Target, a DUF2384 domain-containing protein from Alphaproteobacteria: MKEVAHAALAEPQTPSADKGAVALRAFFNIAKAWNLDEKEQMSLLGLTSRSTLQSWKAGKVSRIDRDKLERISYILGIYKALHILLPVRQIADDWIRQPNTAPIFGGRSALDRMTAGNVGDLQIVRQYLDAERG

Starting binder, a 122-residue nanobody: QVQLVESGGGLVQPGGSLRLSCAASGFTFSSAYLTWVRQAPGKGPEWIADILYDTITDRDDSTKGRFTISRDNAKNTLYLQMTSLKPEDTALYYCTATDLRPLLRQGQYEYRGPGTQVTVSS

Folding the sequences together gives this model.
Amino acid sequence: MKEVAHAALAEPQTPSADKGAVALRAFFNIAKAWNLDEKEQMSLLGLTSRSTLQSWKAGKVSRIDRDKLERISYILGIYKALHILLPVRQIADDWIRQPNTAPIFGGRSALDRMTAGNVGDLQIVRQYLDAERG
Amino acid sequence: QVQLVESGGGLVQPGGSLRLSCAASGFTFSSAYLTWVRQAPGKGPEWIADILYDTITDRDDSTKGRFTISRDNAKNTLYLQMTSLKPEDTALYYCTATDLRPLLRQGQYEYRGPGTQVTVSS
Repeated sequence: MKEVAHAALAEPQTPSADKGAVALRAFFNIAKAWNLDEKEQMSLLGLTSRSTLQSWKAGKVSRIDRDKLERISYILGIYKALHILLPVRQIADDWIRQPNTAPIFGGRSALDRMTAGNVGDLQIVRQYLDAERG
Repeated sequence: QVQLVESGGGLVQPGGSLRLSCAASGFTFSSAYLTWVRQAPGKGPEWIADILYDTITDRDDSTKGRFTISRDNAKNTLYLQMTSLKPEDTALYYCTATDLRPLLRQGQYEYRGPGTQVTVSS
């Protein structure tokens, strides 16, 4: 007989101390799904250093400040809301670049608003999508 | 309580295949950011693949085309299908689960299983 699994006896490991690295990996996956260039990625992260962006893409993250974590949190929420609202993956991933006549977008894309540089713009887009969910 | 339990490892010849499983409980599986990580003796951890929510995210790495991540939310199970295995794939393979909803709060909620050993040898 095969060895008995110890699923009930296996203990989960303690959480990682570096949530910044996990958050950035999730962000870069979204950036790939949205086909963001480096300038757009830096704008969303509120980052002015291209060398820092390159280091983070390479997994070299020692610490990330709260502003960056807050921005990533909004972006994760926006991504999730889009995939709830728009079940077809390509439509959900393309939405961020589509012209939008809603007053907060004024015929421009949500991405145009989101890359304006302020965390408040991310919050506004998140709130818009939350309202669309019901 | 959170549990992550890997299985499916073992000894396999070069060129062989394995499917690893990570059975999960104690958290909302469908909303978690899930990864497979491996660690060879004397080396640091290497993130192999990840999946965000119900969306498979493609990563460009040296295992591209040989390893495929997937999840079954009905069974709360994460999978790693491994093909064309090489001796350098020998490592302890473990899954992680991260709840990103409390990103701004104290405490990090990345959970890790104990891992399953994969050994590729003639």

The site was largely helical. With each chain numbered sequentially, not by an antibody scheme, binder Tyr33 in CDR1 lay against target Val22, Arg25 and Ala26. CDR2 met target Asn29, Ile30, Tyr79 and Lys80, while the CDR3 leucines covered a mostly nonpolar patch including target Ala23, Leu69, Ile72 and Leu76. All structures and binding effects described here were computed, not measured. Each variant was built on the best design so far, the parent sequence, and its mutations were kept only if it ranked higher.

Predicted affinity for the L100H/L104T variant went down. In the parent's CDR3, Leu100 had rested on target Leu76, and Leu104 on target Leu69 and Glu70. The variant could not be placed reliably. More polar side chains probably suited these leucine neighbours less well, although neither mutation could be blamed alone.

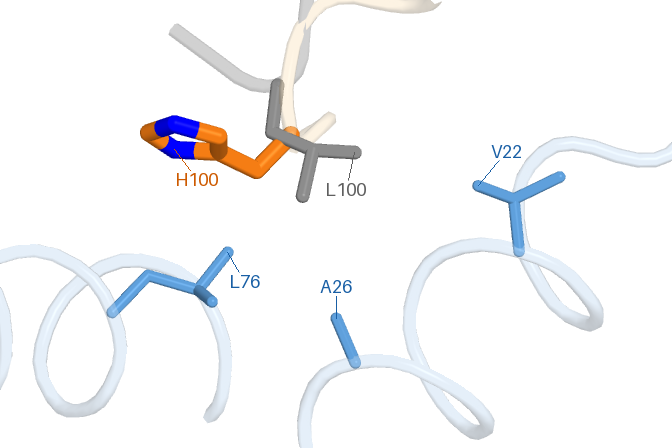
L100H laid onto the parent's pose, with the old side chain in gray, the new one in orange, and target Val22, Ala26 and Leu76 in blue. Each close-up shows one of several predicted models, with close polar atoms joined by dashes; a bond that most other predictions lack is treated as absent in the text.

The binder bearing T55D was predicted to engage the target about as tightly as the parent sequence did. In CDR2, Thr55 had hydrogen-bonded to target Tyr79, whereas Asp55 touched target His83 and made a backbone hydrogen bond to Arg89. The pose moved and binder Thr57 stopped packing against target Asn29, so gains and losses may have cancelled.

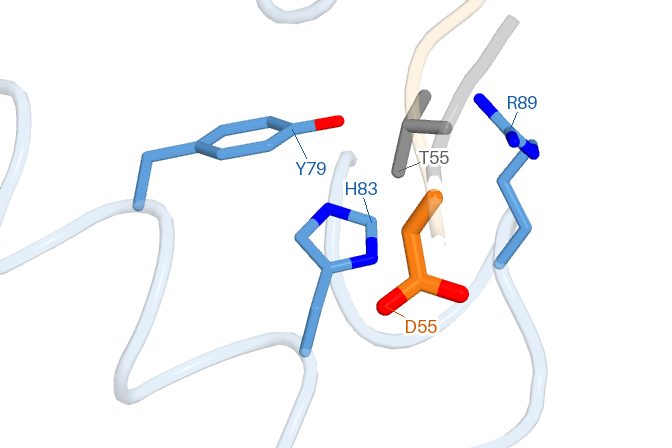
T55D with target Tyr79, His83 and Arg89.

The I56P/T57V variant was classified by prediction as affinity-enhancing. CDR2 position 56 only grazed target Arg89 with either side chain. Val57 kept threonine's packing against target Asn29 without its hydrogen bond, and in a shifted pose binder Tyr111 reached target Ala10. Proline may have stiffened the loop usefully, but the contacts gave no clear explanation. Both mutations were carried forward.

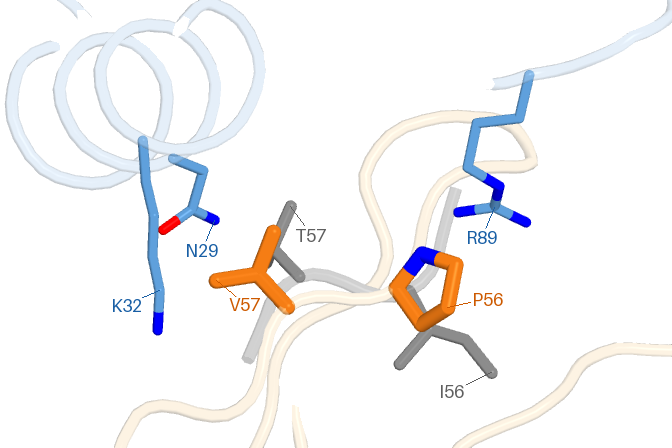
I56P/T57V with target Asn29, Lys32 and Arg89.

Variant Y33D was modelled as a severely compromised binder. The CDR1 tyrosine had covered target Val22, Arg25 and Ala26, and with aspartate no dependable pose emerged. Despite the nearby arginine, a short, charged side chain was presumably a poor substitute for a ring on this partly nonpolar surface.

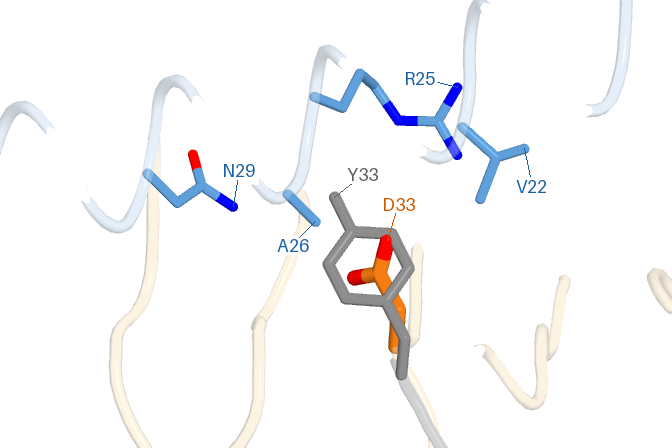
Y33D with target Val22, Arg25, Ala26 and Asn29.

The binder was altered by L100I/Y111F, and its predicted grip loosened. In CDR3, Leu100 had contacted target Leu76 and Tyr111 target Ala10; the variant's placement was uncertain. Both mutations were conservative, so either isoleucine's branching near the backbone or the missing tyrosine hydroxyl may have mattered.

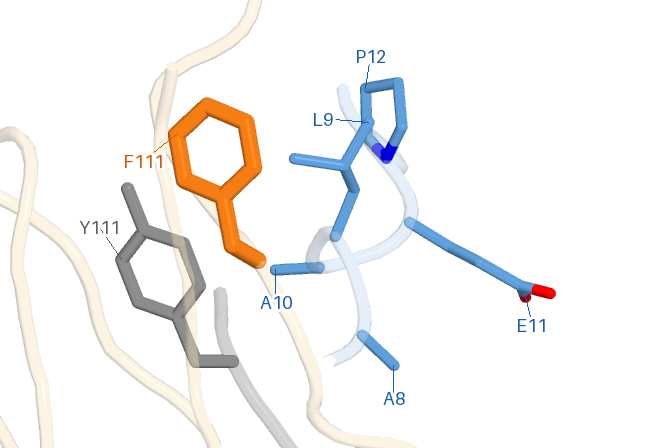
Y111F with target Ala8, Leu9, Ala10, Glu11 and Pro12.

Benchmarked against the parent sequence, Y53D/L104Y ranked about equally for predicted binding. Where CDR2 Tyr53 had leaned on target Tyr79 and Lys80, Asp53 hydrogen-bonded to the former and formed a salt bridge with the latter. In CDR3, Tyr104 preserved leucine's packing on target Leu69 and Glu70 and hydrogen-bonded to their backbone. Binder Asp54 gained a salt bridge to target Arg89, while binder Thr55 lost its bond to target Tyr79. The new polar contacts may only have repaid the cost of shedding water.

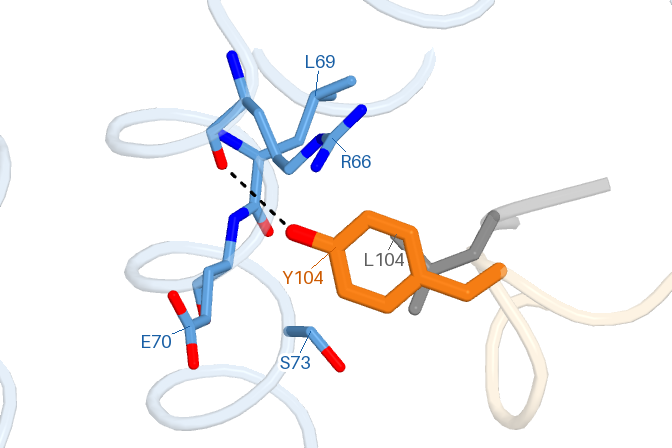
L104Y with target Arg66, Leu69, Glu70 and Ser73.

Predicted affinity for S31R/L100A fell sharply. CDR1 Ser31 had only brushed target Lys80, while CDR3 Leu100 had sat against target Leu76. No trustworthy pose was found for the variant. Alanine could have left a hydrophobic gap, and arginine could have been repelled by the lysine, but the effects were not separated.

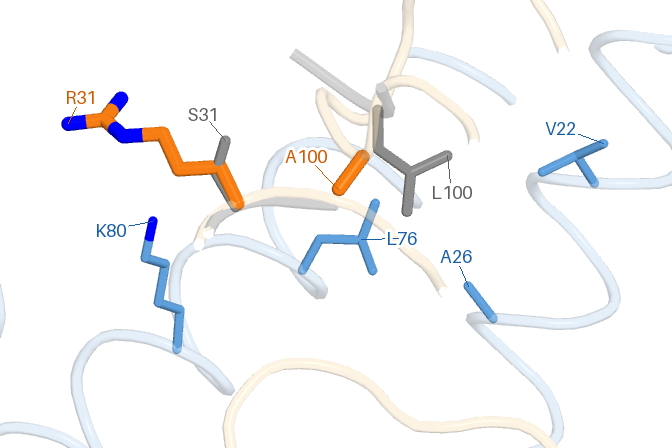
S31R/L100A laid onto the parent's pose, with target Val22, Ala26, Leu76 and Lys80.

The binder bearing Y33F was predicted to engage the target far more tightly than the parent sequence did. The CDR1 ring still covered target Val22, Arg25 and Ala26, and now reached Asn29. Binder Leu52, Tyr53 and Asp54 gained packing on target Asn29, His83 and Arg89, respectively, although Leu52 left target Leu76. Removing the hydroxyl probably let the ring settle against the helix without burying a polar group. The mutation was kept.

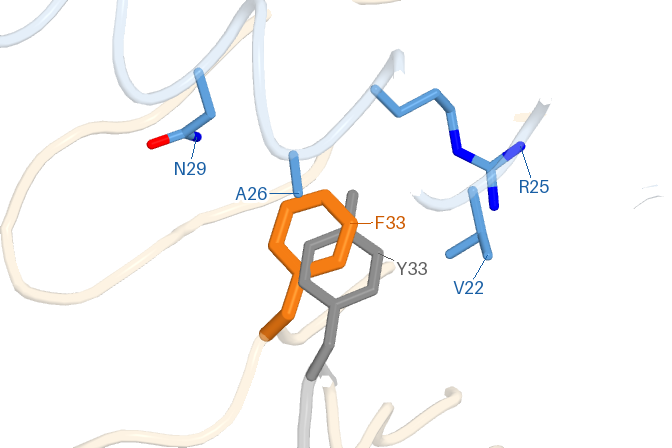
Y33F with target Val22, Arg25, Ala26 and Asn29.

The computed classification of L52Q/Q108Y was strongly affinity-reducing. CDR2 Leu52 had nestled among target Asn29, Ile30 and Tyr79; glutamine hydrogen-bonded to Asn29 and touched Ala26 and Tyr79, but lost Ile30. CDR3 position 108 moved from target Pro12 to Lys19. The pose shifted, and CDR2 lost its packing on target His83 and Arg89. An amide in place of leucine was a plausible cause, though not an isolated one.

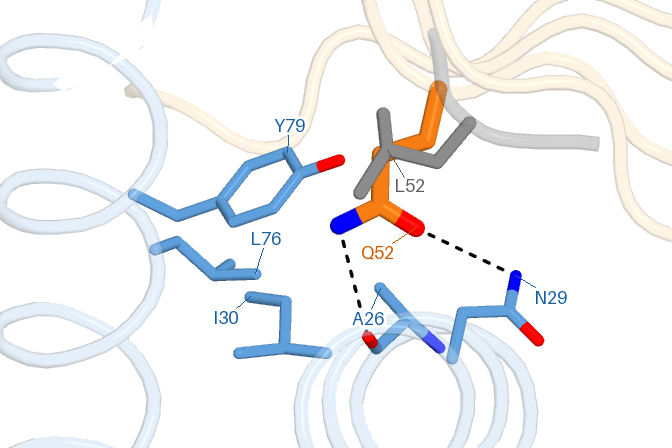
L52Q with target Ala26, Asn29, Ile30, Leu76 and Tyr79.

Variant F33H/R105K behaved in the predictions as a much weaker binder. Phe33 had spanned target Val22, Arg25, Ala26 and Asn29, and CDR3 Arg105 had bonded through its backbone to target Lys19. The variant had no reliable pose. Since lysine could in principle keep a backbone bond, suspicion fell more on the smaller, more polar histidine ring.

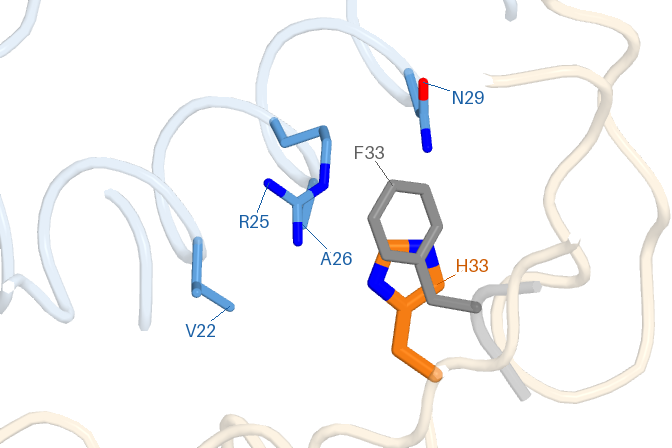
F33H with target Val22, Arg25, Ala26 and Asn29.

Altering the binder by E110F/Y111W loosened its modelled grip. At the end of CDR3, Glu110 had paired backbone to backbone with target Gln13, and Tyr111 had lain on target Pro12. Neither replacement held a lasting contact, and binder framework residues Gln3 and Leu4 let go of target Leu9 and Ala10. The bulkier rings apparently fitted poorly beside this target loop.

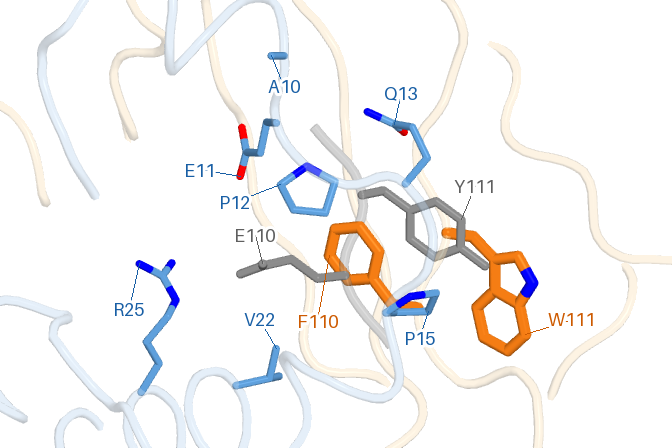
E110F/Y111W with target Ala10, Glu11, Pro12, Gln13, Pro15, Val22 and Arg25.

Compared with the parent sequence, L103R/R105K ranked far lower for predicted binding. CDR3 Leu103 had tucked against target Ala23 and Ile72, whereas arginine found no stable partner. Lys105 merely skimmed target Lys19 and Leu69, without the earlier backbone bond, and the pose moved. A charge likely suited the nonpolar patch badly, although R105K, shared with F33H/R105K, could also have contributed.

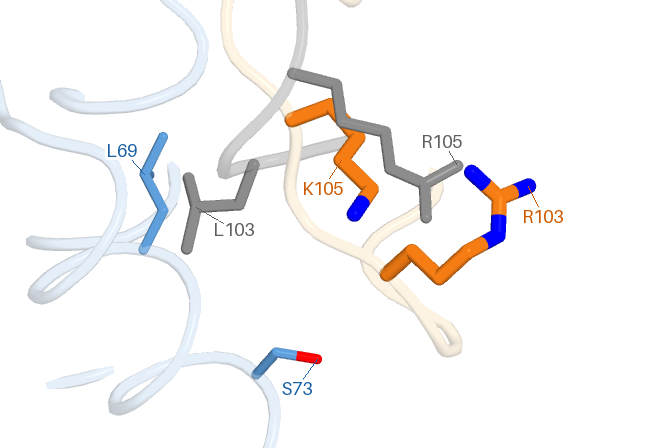
L103R/R105K with target Leu69 and Ser73, the parent laid onto the new pose.

Predicted affinity for T55E dropped. CDR2 Thr55 had contacted target Asn29, Lys32 and Ala33, with a backbone hydrogen bond to Asn29. Glutamate retained only Ala33 of these and formed a salt bridge with target Arg89, but came close to target Asp93. Repulsion and lost packing may have outweighed the bridge for this longer acid, where aspartate had been tolerated in an earlier parent.

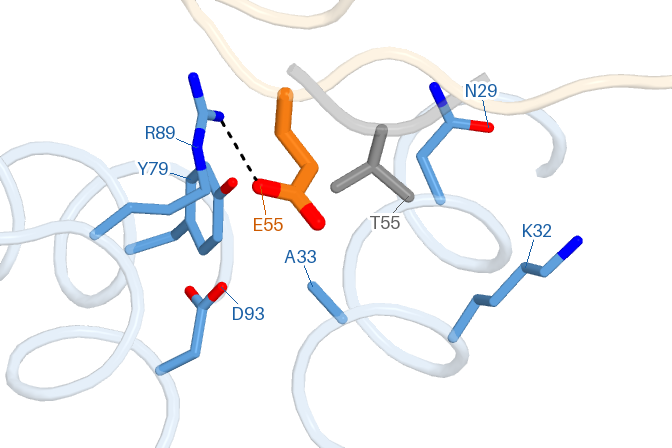
T55E with target Asn29, Lys32, Ala33, Tyr79, Arg89 and Asp93.

The binder bearing L103G/L104D was expected to hold the target far less tightly than the parent sequence did. These CDR3 leucines had together covered target Ala23, Leu69, Glu70, Ile72 and Ser73. In a shifted pose, Gly103 scarcely reached target Ser73 and Asp104 made no persistent contact. Lost hydrophobic packing was the likely reason, perhaps compounded by an acid near target Glu70.

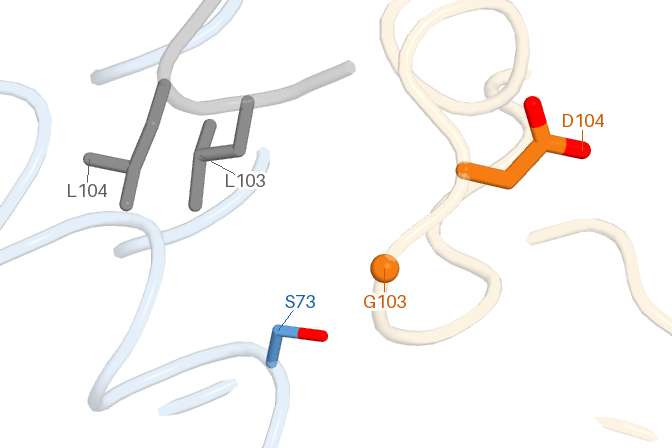
L103G/L104D with target Ser73, the parent laid onto the new pose.

The P56S/P102L variant was computed to be affinity-enhancing. CDR2 Ser56 kept proline's backbone hydrogen bond to target Lys32, and CDR3 Leu102, like the proline before it, hardly touched target Lys19. Binder Val57 lost contact with target Lys32. The contacts did not explain the gain, though replacing prolines may have relaxed the loops. Both mutations were retained.

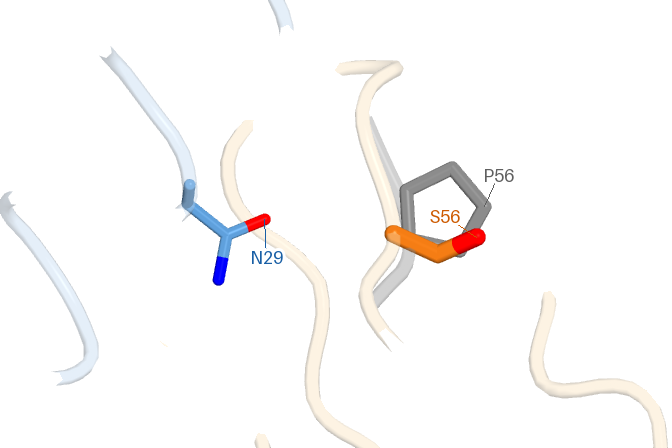
P56S with target Asn29.

The best design overall carried Y33F/I56S/T57V/P102L. It ranked far above the start for predicted binding, with a confidently modelled interface.

Final sequence: QVQLVESGGGLVQPGGSLRLSCAASGFTFSSAFLTWVRQAPGKGPEWIADILYDTSVDRDDSTKGRFTISRDNAKNTLYLQMTSLKPEDTALYYCTATDLRLLLRQGQYEYRGPGTQVTVSS

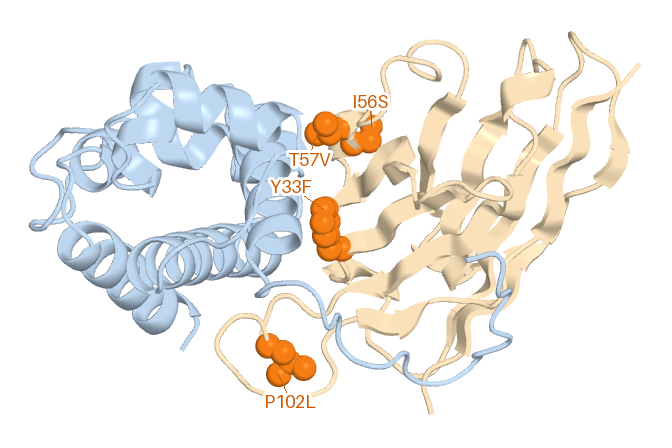
The final complex, with the target in pale blue, the binder in pale orange and side chains differing from the start as orange spheres.

The predictions favored a hydrophobic core on the binder. Position 33 needed a nonpolar ring over target Val22, Arg25, Ala26 and Asn29, with phenylalanine clearly preferred to tyrosine. Leucines were favored at binder position 52 against target Ile30 and Tyr79, at 100 against Leu76, and at 103 against Ala23, although that evidence came from paired mutations. Position 104 suited a large uncharged residue, leucine or tyrosine, over target Leu69 and Glu70.

Around this core, binder Asp50 hydrogen-bonded to target Asn29, binder Asp54 paired with target Arg89, and the backbone of binder Arg105 held target Lys19. Small uncharged residues served well at binder positions 55 to 57. The predictions argued against shrinking the core side chains or making them charged or strongly polar, against glutamate at 55, and against enlarging 110 and 111 together. Added salt bridges and hydrogen bonds did not by themselves bring better predicted binding.